The chi subunit of gammaproteobacterial DNA polymerase III presents a mixed chemical problem: a tryptophan and a phenylalanine lie among acidic side chains and polar, proline-containing loops. A binder has to cover the rings while accommodating neighbours that are comfortable in water. All structures here are computed, and whether each change helps or hurts binding is a prediction that no measurement has confirmed.

Target sequence: MTRIDFYLLSSKHANASERTACRLAEKAYNLRHAIYIHTGSQQRTAQMDNLLWTFRDGSFIPHQMHGQDESHNSPVIIGHQTSPDEELTTHHQLLINLDQTVPSFFSRFERVAEIVSADEQQRQAARERFRFYRERGYELETHELAG

Starting minibinder, 73 residues: NEEINKLKNEMYKLGFEHYKIMRKPASDEKIEKLIEDLEELKEQFKKVGGAEAKLLVFVIEKMIKILEKILEQ

Folding the sequences together gives this model.
Amino acid sequence: MTRIDFYLLSSKHANASERTACRLAEKAYNLRHAIYIHTGSQQRTAQMDNLLWTFRDGSFIPHQMHGQDESHNSPVIIGHQTSPDEELTTHHQLLINLDQTVPSFFSRFERVAEIVSADEQQRQAARERFRFYRERGYELETHELAG
Amino acid sequence: NEEINKLKNEMYKLGFEHYKIMRKPASDEKIEKLIEDLEELKEQFKKVGGAEAKLLVFVIEKMIKILEKILEQ
């Protein structure tokens, strides 16, 4: 059954959520996990694409875009899929959710990391996501991060 | 831009090869080949130009520097 971890950020710095996603992805792929980062929009996917190359000097987080040539299976895939027809067939160990809603495909993953910025609107959306998981009996854990 | 997207697909492929070398030692010959491929890709990005291409040129230069350090060991 999917395990849910909420990461509550206290930092109001620009890109705090995106940078946290990079840190979690880096930790996970060093443990040989396969990761999907769900951004919720094409614009945010483009931001993550650039950030994964430049996040930390010397990191160069290996990644590819969802829907790209599948002959190379990087440990990190990023995307903003919105329907089951675009469903990712691999990388089901960790879902990192940067979107404000729960993706319909979340239950295919072993673990979901829900990232919540310090912004009050995003915190309110996160309370709805937390309620969604709790009402369905998923295991939940909350972590407070400086950001 | 279709042209930069084709180059970005190559960037993803070479980034994965770079990652594999960082995790498991490769022969000097394989490392030298990756440097050659990265240099070629860098020149292709320079010809396209623009902010995204300049960013990726900068990333490629750092990737090459790390590979060169490995060859020196």

The binder meets the site with helices 1 and 3. Each round makes replacements in the working design, the best so far, and is judged against it.

Round 1 makes V59I+K62V in helix 3. Binder V59 rests on target W53 and F60, while binder K62 lies against F60 and forms a salt bridge with target D57. Predicted binding is greatly reduced. The variant has no reliably modelled placement, so lost charge pairing and crowding of the rings are only possible explanations.

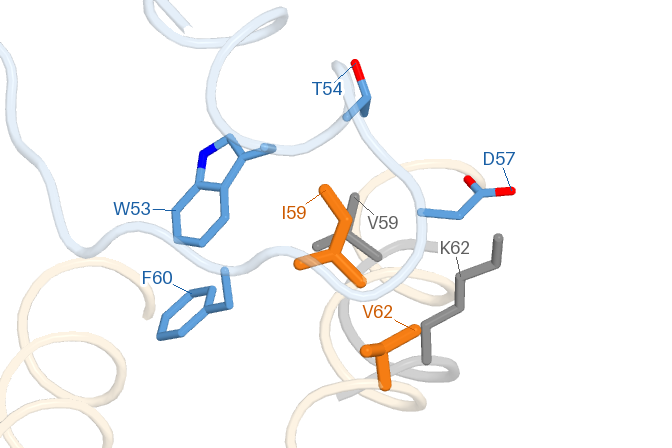
V59I+K62V near target W53, T54, D57 and F60, with old side chains gray, new ones orange and target residues blue. Here and below, any dashes link polar atoms that lie close in one sampled model; the text goes by what most predictions agree on, which may be fewer bonds.

Round 2 tries R23Y in helix 1, where the arginine sits near another positive charge, target R32. Predicted affinity is lower. The tyrosine leans on R32 and removes the apparent repulsion, so the contacts do not explain the loss.

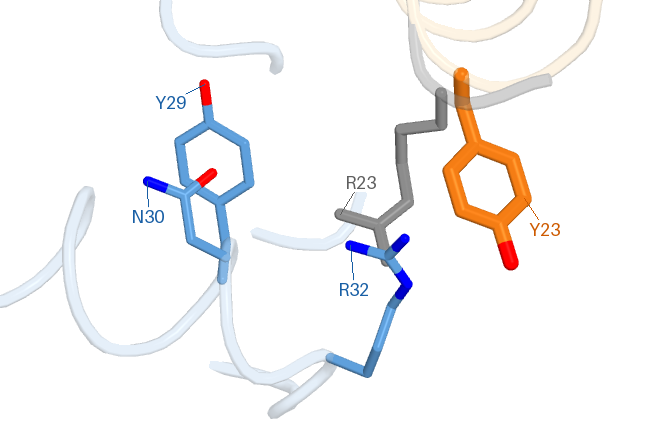
R23Y beside target Y29, N30 and R32.

In round 3, L56V shortens a helix 3 side chain that touches target W53. This is predicted to be severely damaging, and no dependable binding arrangement emerges. Valine may fall short of the ring, and its branching near the backbone suits a helix less well.

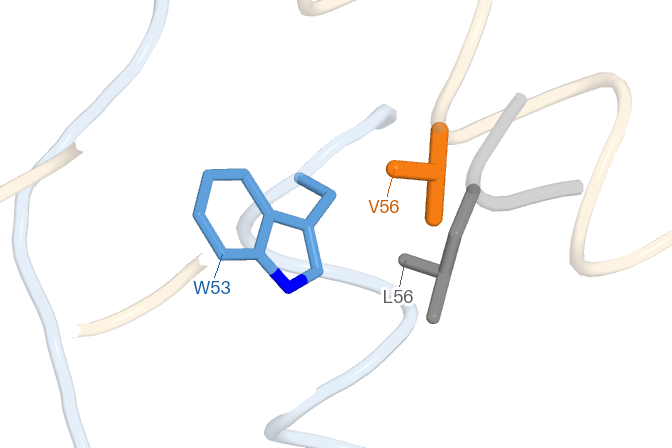
L56V next to target W53.

Round 4 combines E17D+R23F in helix 1. Binder E17 has no lasting contact with the target, and binder R23 neighbours target R32. Predicted affinity is much lower. The aspartate stays clear of the target, while the phenylalanine lies against R32. A ring again seems unhelpful here, though aspartate's poor helix propensity could contribute.

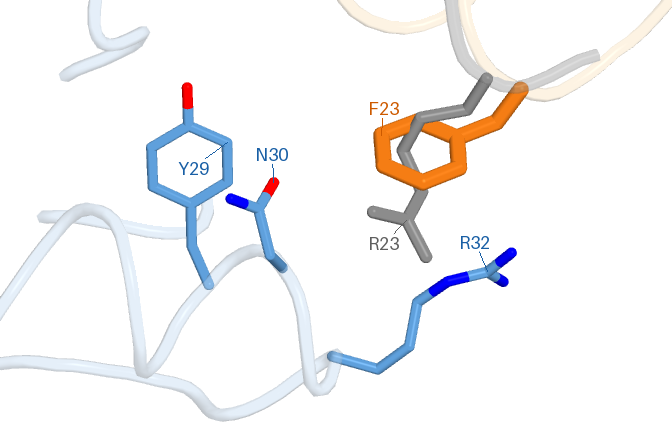
R23F with target Y29, N30 and R32.

Round 5 tests F16Q+L56A. Binder F16, in helix 1, covers target loop residues N73, S74 and P75, and binder L56 meets target W53. Predicted binding is sharply reduced, leaving the complex uncertain. Both replacements remove nonpolar surface, and round 3 suggests that shortening position 56 could suffice.

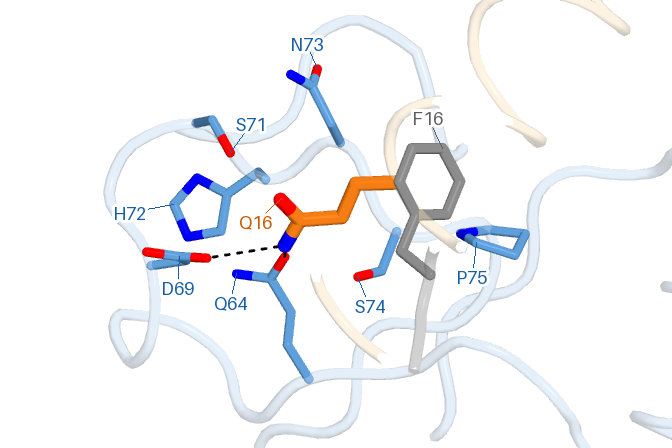
F16Q by the target loop containing H72, N73, S74 and P75.

Round 6 introduces E17M+L55A, changing the noncontacting glutamate and a helix 3 leucine that sits against target N50 and T54. The pair is predicted to be highly damaging. The binder cannot be placed with confidence, perhaps because alanine offers the target helix too little surface, although the replacements are not tested separately.

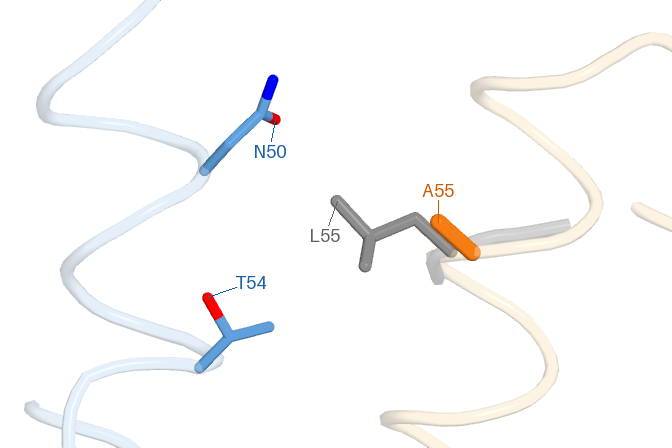
L55A, laid onto the earlier design's pose, with target N50 and T54.

Round 7 makes F16M+H18Y in helix 1, where the phenylalanine touches target N73, S74 and P75 and the histidine touches target F60. Predicted binding is improved, and both replacements enter the working design. The methionine keeps the loop contacts and adds target H72, while the tyrosine stays on F60. A flexible chain may follow the loop better, or a larger ring may cover F60 better; neither can be credited alone.

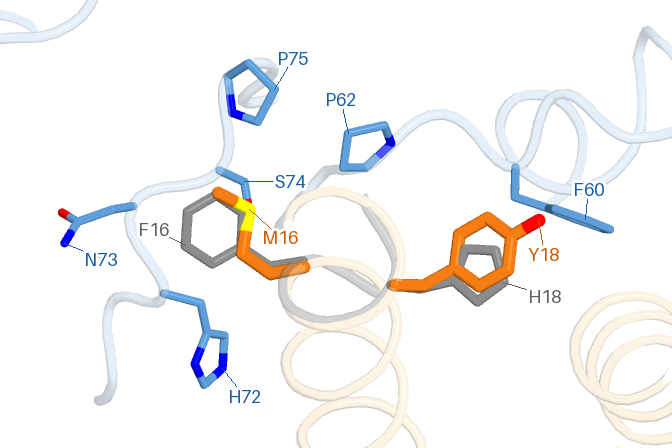
F16M+H18Y with target F60, P62 and H72 through P75.

Round 8 turns to L55E+K62R. The leucine contacts target N50 and T54, and the lysine engages target D57 and F60. Predicted affinity is far lower. Arginine preserves both of the lysine's interactions, but glutamate retains only N50, and binder R23 stops resting on target R32. Together with round 6, this suggests that position 55 needs nonpolar bulk.

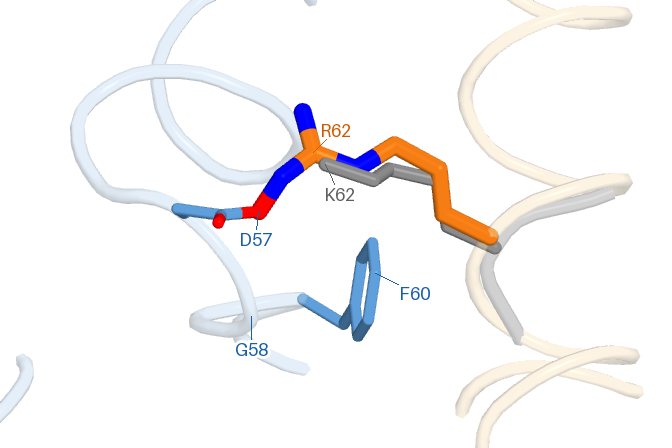
K62R near target D57, G58 and F60.

In round 9, G15A adds a methyl group in helix 1, where glycine only grazes target W53 and P62. The replacement is predicted to be advantageous and is carried forward. Alanine sits against both residues, probably filling a small gap while steadying the helix. Binder N9 gains a hydrogen bond to target Q64, and binder Y12 trades its contacts with target D49 and W53 for P62 and S74.

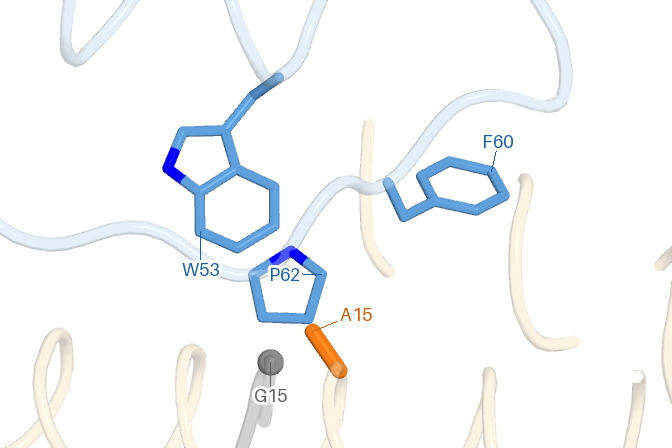
G15A among target W53, F60 and P62.

Round 10 tries L56P+M63Q in helix 3, at residues touching target W53 and F60 respectively. Predicted binding is heavily reduced. Proline makes no sustained contact, and although glutamine stays on F60, that ring exchanges binder K62 and I66 for binder A15 and L38. Proline probably distorts the helix, since it cannot donate a backbone hydrogen bond.

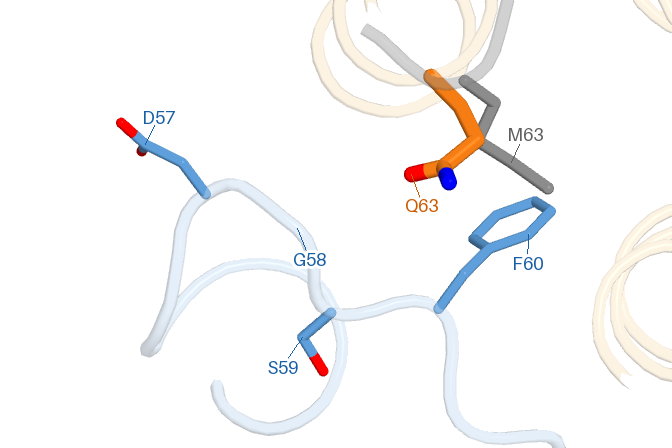
M63Q alongside target D57, G58, S59 and F60.

Round 11 pairs Y12N+M63I. The helix 1 tyrosine spans target P62, H63, Q64, E70 and S74, and the methionine touches target F60. The pair is predicted to be tolerated, but is not adopted. Asparagine hydrogen-bonds to target S74 and the H63 backbone, and isoleucine meets target G58 and F60. Polar bonds may compensate for the lost ring.

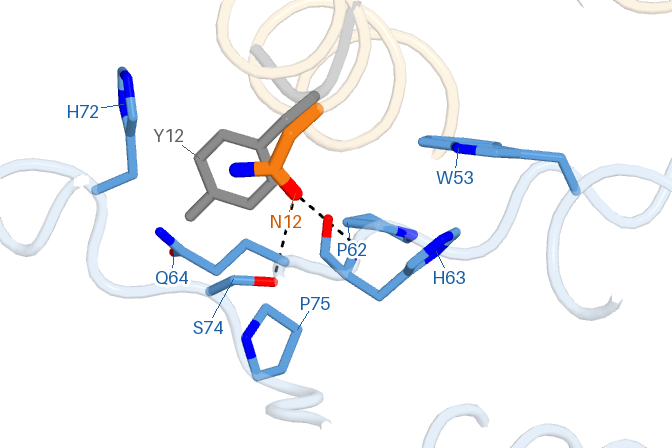
Y12N with target residues including P62, H63, Q64 and S74.

Round 12 makes K62L, replacing the lysine that pairs with target D57 and lies along target F60. Predicted affinity is lower. Leucine touches both but cannot form the salt bridge, which suggests that the charge itself is useful.

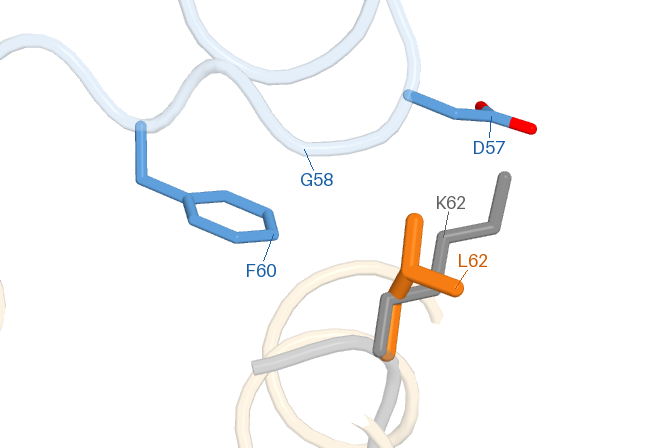
K62L facing target D57, G58 and F60.

Round 13 tests R23N+E52K. Binder R23 now rests on target Y29 and R32 and hydrogen-bonds to the Y29 backbone; binder E52, in helix 3, sits near the similarly charged target D49. Predicted binding is essentially unchanged, and the working design stands. Lysine forms a salt bridge with D49 and a hydrogen bond with target N50, whereas asparagine merely brushes R32. Gain and loss may cancel.

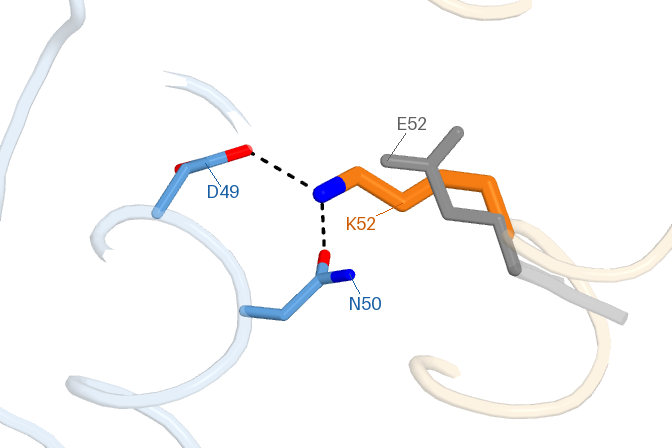
E52K opposite target D49 and N50.

Round 14 introduces K8H+K13Y in helix 1. The first lysine forms a salt bridge with target D49, and the second touches target E70. The combination is predicted to be very damaging. Histidine makes only glancing contact with target D49 and Q68, and tyrosine finds no regular partner. Removing two positive charges near acidic residues is a plausible cause.

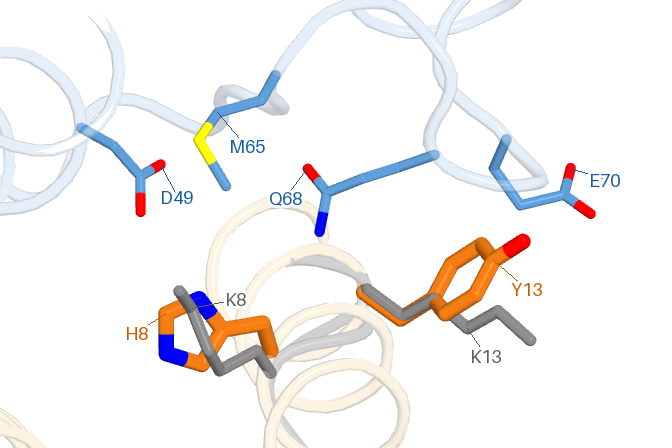
K8H+K13Y with target D49, M65, Q68 and E70.

In round 15, K8N alone replaces the lysine paired with target D49. Predicted binding is reduced. The shorter, neutral asparagine makes no persistent contact, supporting the inference that this salt bridge contributes.

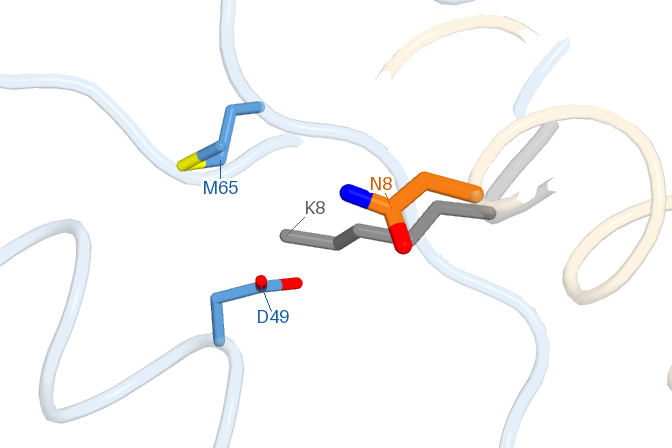
K8N near target D49 and M65.

Round 16 makes M11W+Y12L in helix 1. The methionine lies on target W53, and the tyrosine covers target P62 through Q64, E70 and S74. Predicted affinity is much lower, with no trustworthy arrangement of the complex. Since position 12 gives up its ring without net cost in round 11, crowding by the new tryptophan is the likelier, though unproven, cause.

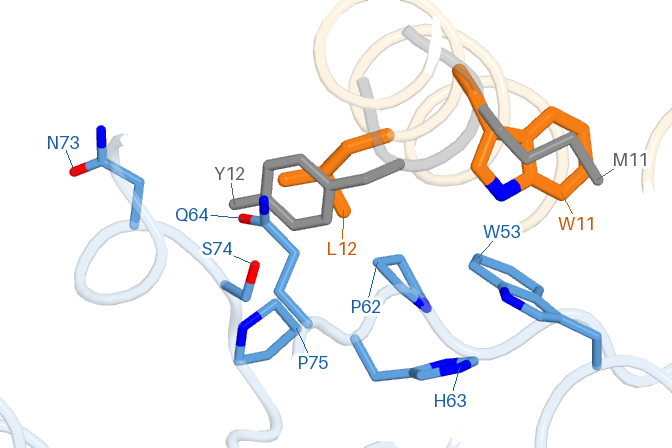
M11W+Y12L with target residues including W53, P62, H63 and S74.

Round 17 tries Y19F+M63T. Binder Y19, in helix 1, contacts target Y29, F60, I61 and P62 and hydrogen-bonds to the F60 backbone; binder M63 also touches F60. These replacements are predicted to be tolerated and are not retained. Phenylalanine loses the hydrogen bond but keeps the other contacts and adds target S59. Threonine stays on F60, which gains binder M11, A15 and L38 as partners while losing K62 and I66. The ring at position 19 seems more important than its hydroxyl.

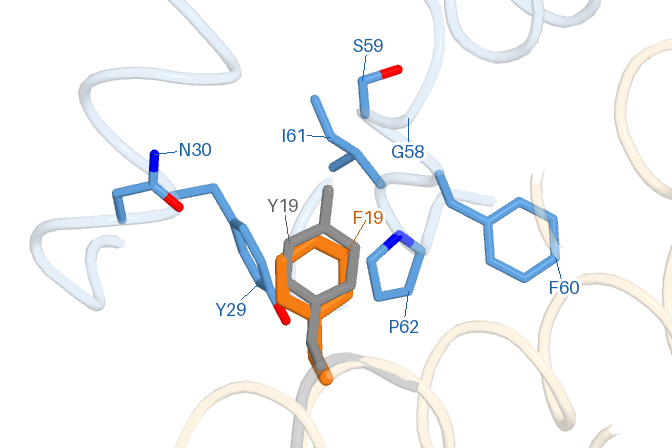
Y19F amid target Y29, N30 and G58 through P62.

Round 18 combines Y12E+I66L, changing the tyrosine on the target loops and a helix 3 isoleucine on target F60. Predicted binding is about unchanged, so the working design remains. Glutamate hydrogen-bonds to target Q64, H72 and S74, leucine keeps F60, and binder R23 loses its bond to target Y29. Polar contacts again appear able to substitute for the ring.

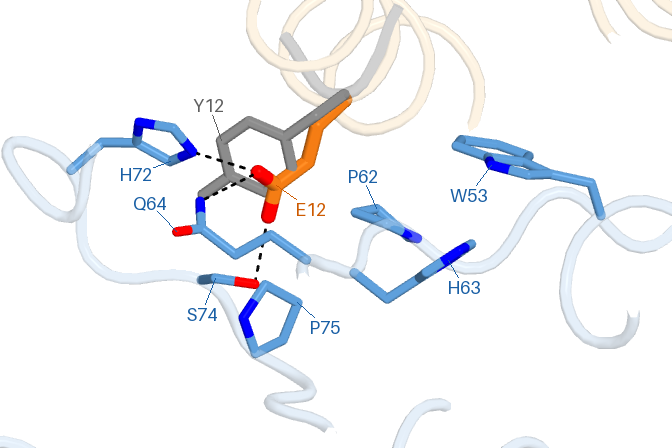
Y12E with target residues including P62, H63, Q64, H72 and S74.

Round 19 tests Y12M+L56R. The tyrosine touches target P62, H63, Q64, E70 and S74, and the leucine touches target W53. Predicted affinity is higher, and both replacements are kept. Methionine retains P62, H63 and S74. Arginine still lies against W53 while adding a salt bridge to target D49 and a hydrogen bond to target N50; binder L55 also reaches W53. Arginine's long stem plausibly does leucine's job while its tip engages the polar rim, but its contribution is not separated from methionine's.

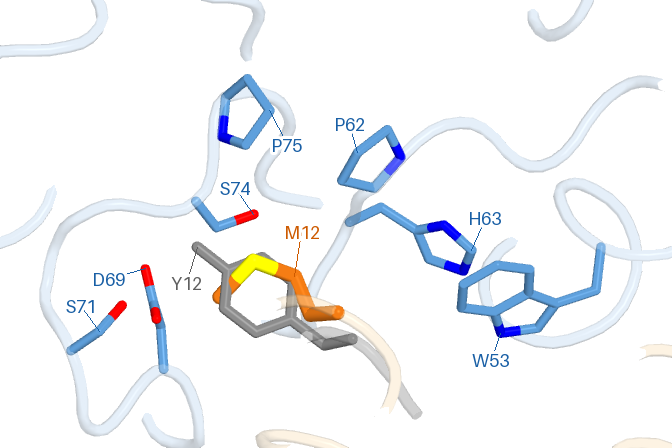
Y12M with target residues including W53, P62, H63 and S74.

The best design carries Y12M+G15A+F16M+H18Y+L56R. Its predicted binding is greatly improved over the start, and its interface is modelled with confidence.

Final sequence: NEEINKLKNEMMKLAMEYYKIMRKPASDEKIEKLIEDLEELKEQFKKVGGAEAKLRVFVIEKMIKILEKILEQ

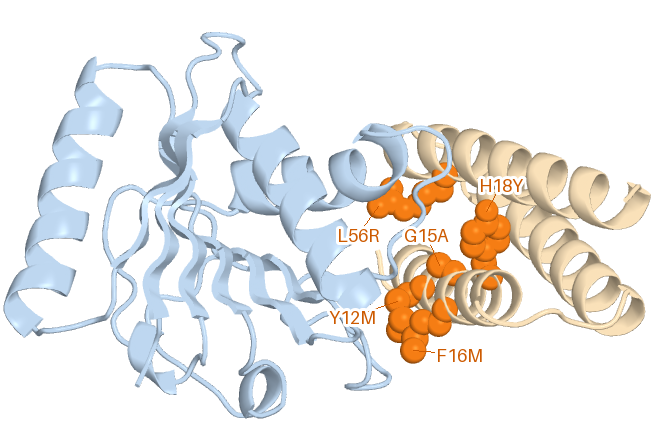
The final complex, with the target pale blue, the binder pale orange and side chains that differ from the start as orange spheres.

The predictions favor a nonpolar cover over the target's two central rings. Binder M11, A15, L55, V59 and the stem of R56 surround target W53, while binder Y18, Y19, V59, K62, M63 and I66 meet target F60. Alanine at binder position 15 is the only gain isolated by a single replacement. Methionine at 16 and tyrosine at 18 are favored as a pair, as are methionine at 12 and arginine at 56. Around this core, the models favor long, positive side chains: binder K8 and R56 toward target D49, and binder K62 toward target D57.

Within paired replacements, the predictions allow polar residues at binder position 12, phenylalanine at 19, isoleucine or threonine at 63 and leucine at 66. They disfavor short side chains or proline at 56, loss of charge at 8 or 62, and aromatic rings at 23. On the weaker evidence of pairs alone, they also argue against alanine or glutamate at 55 and extra bulk at 11 or 59.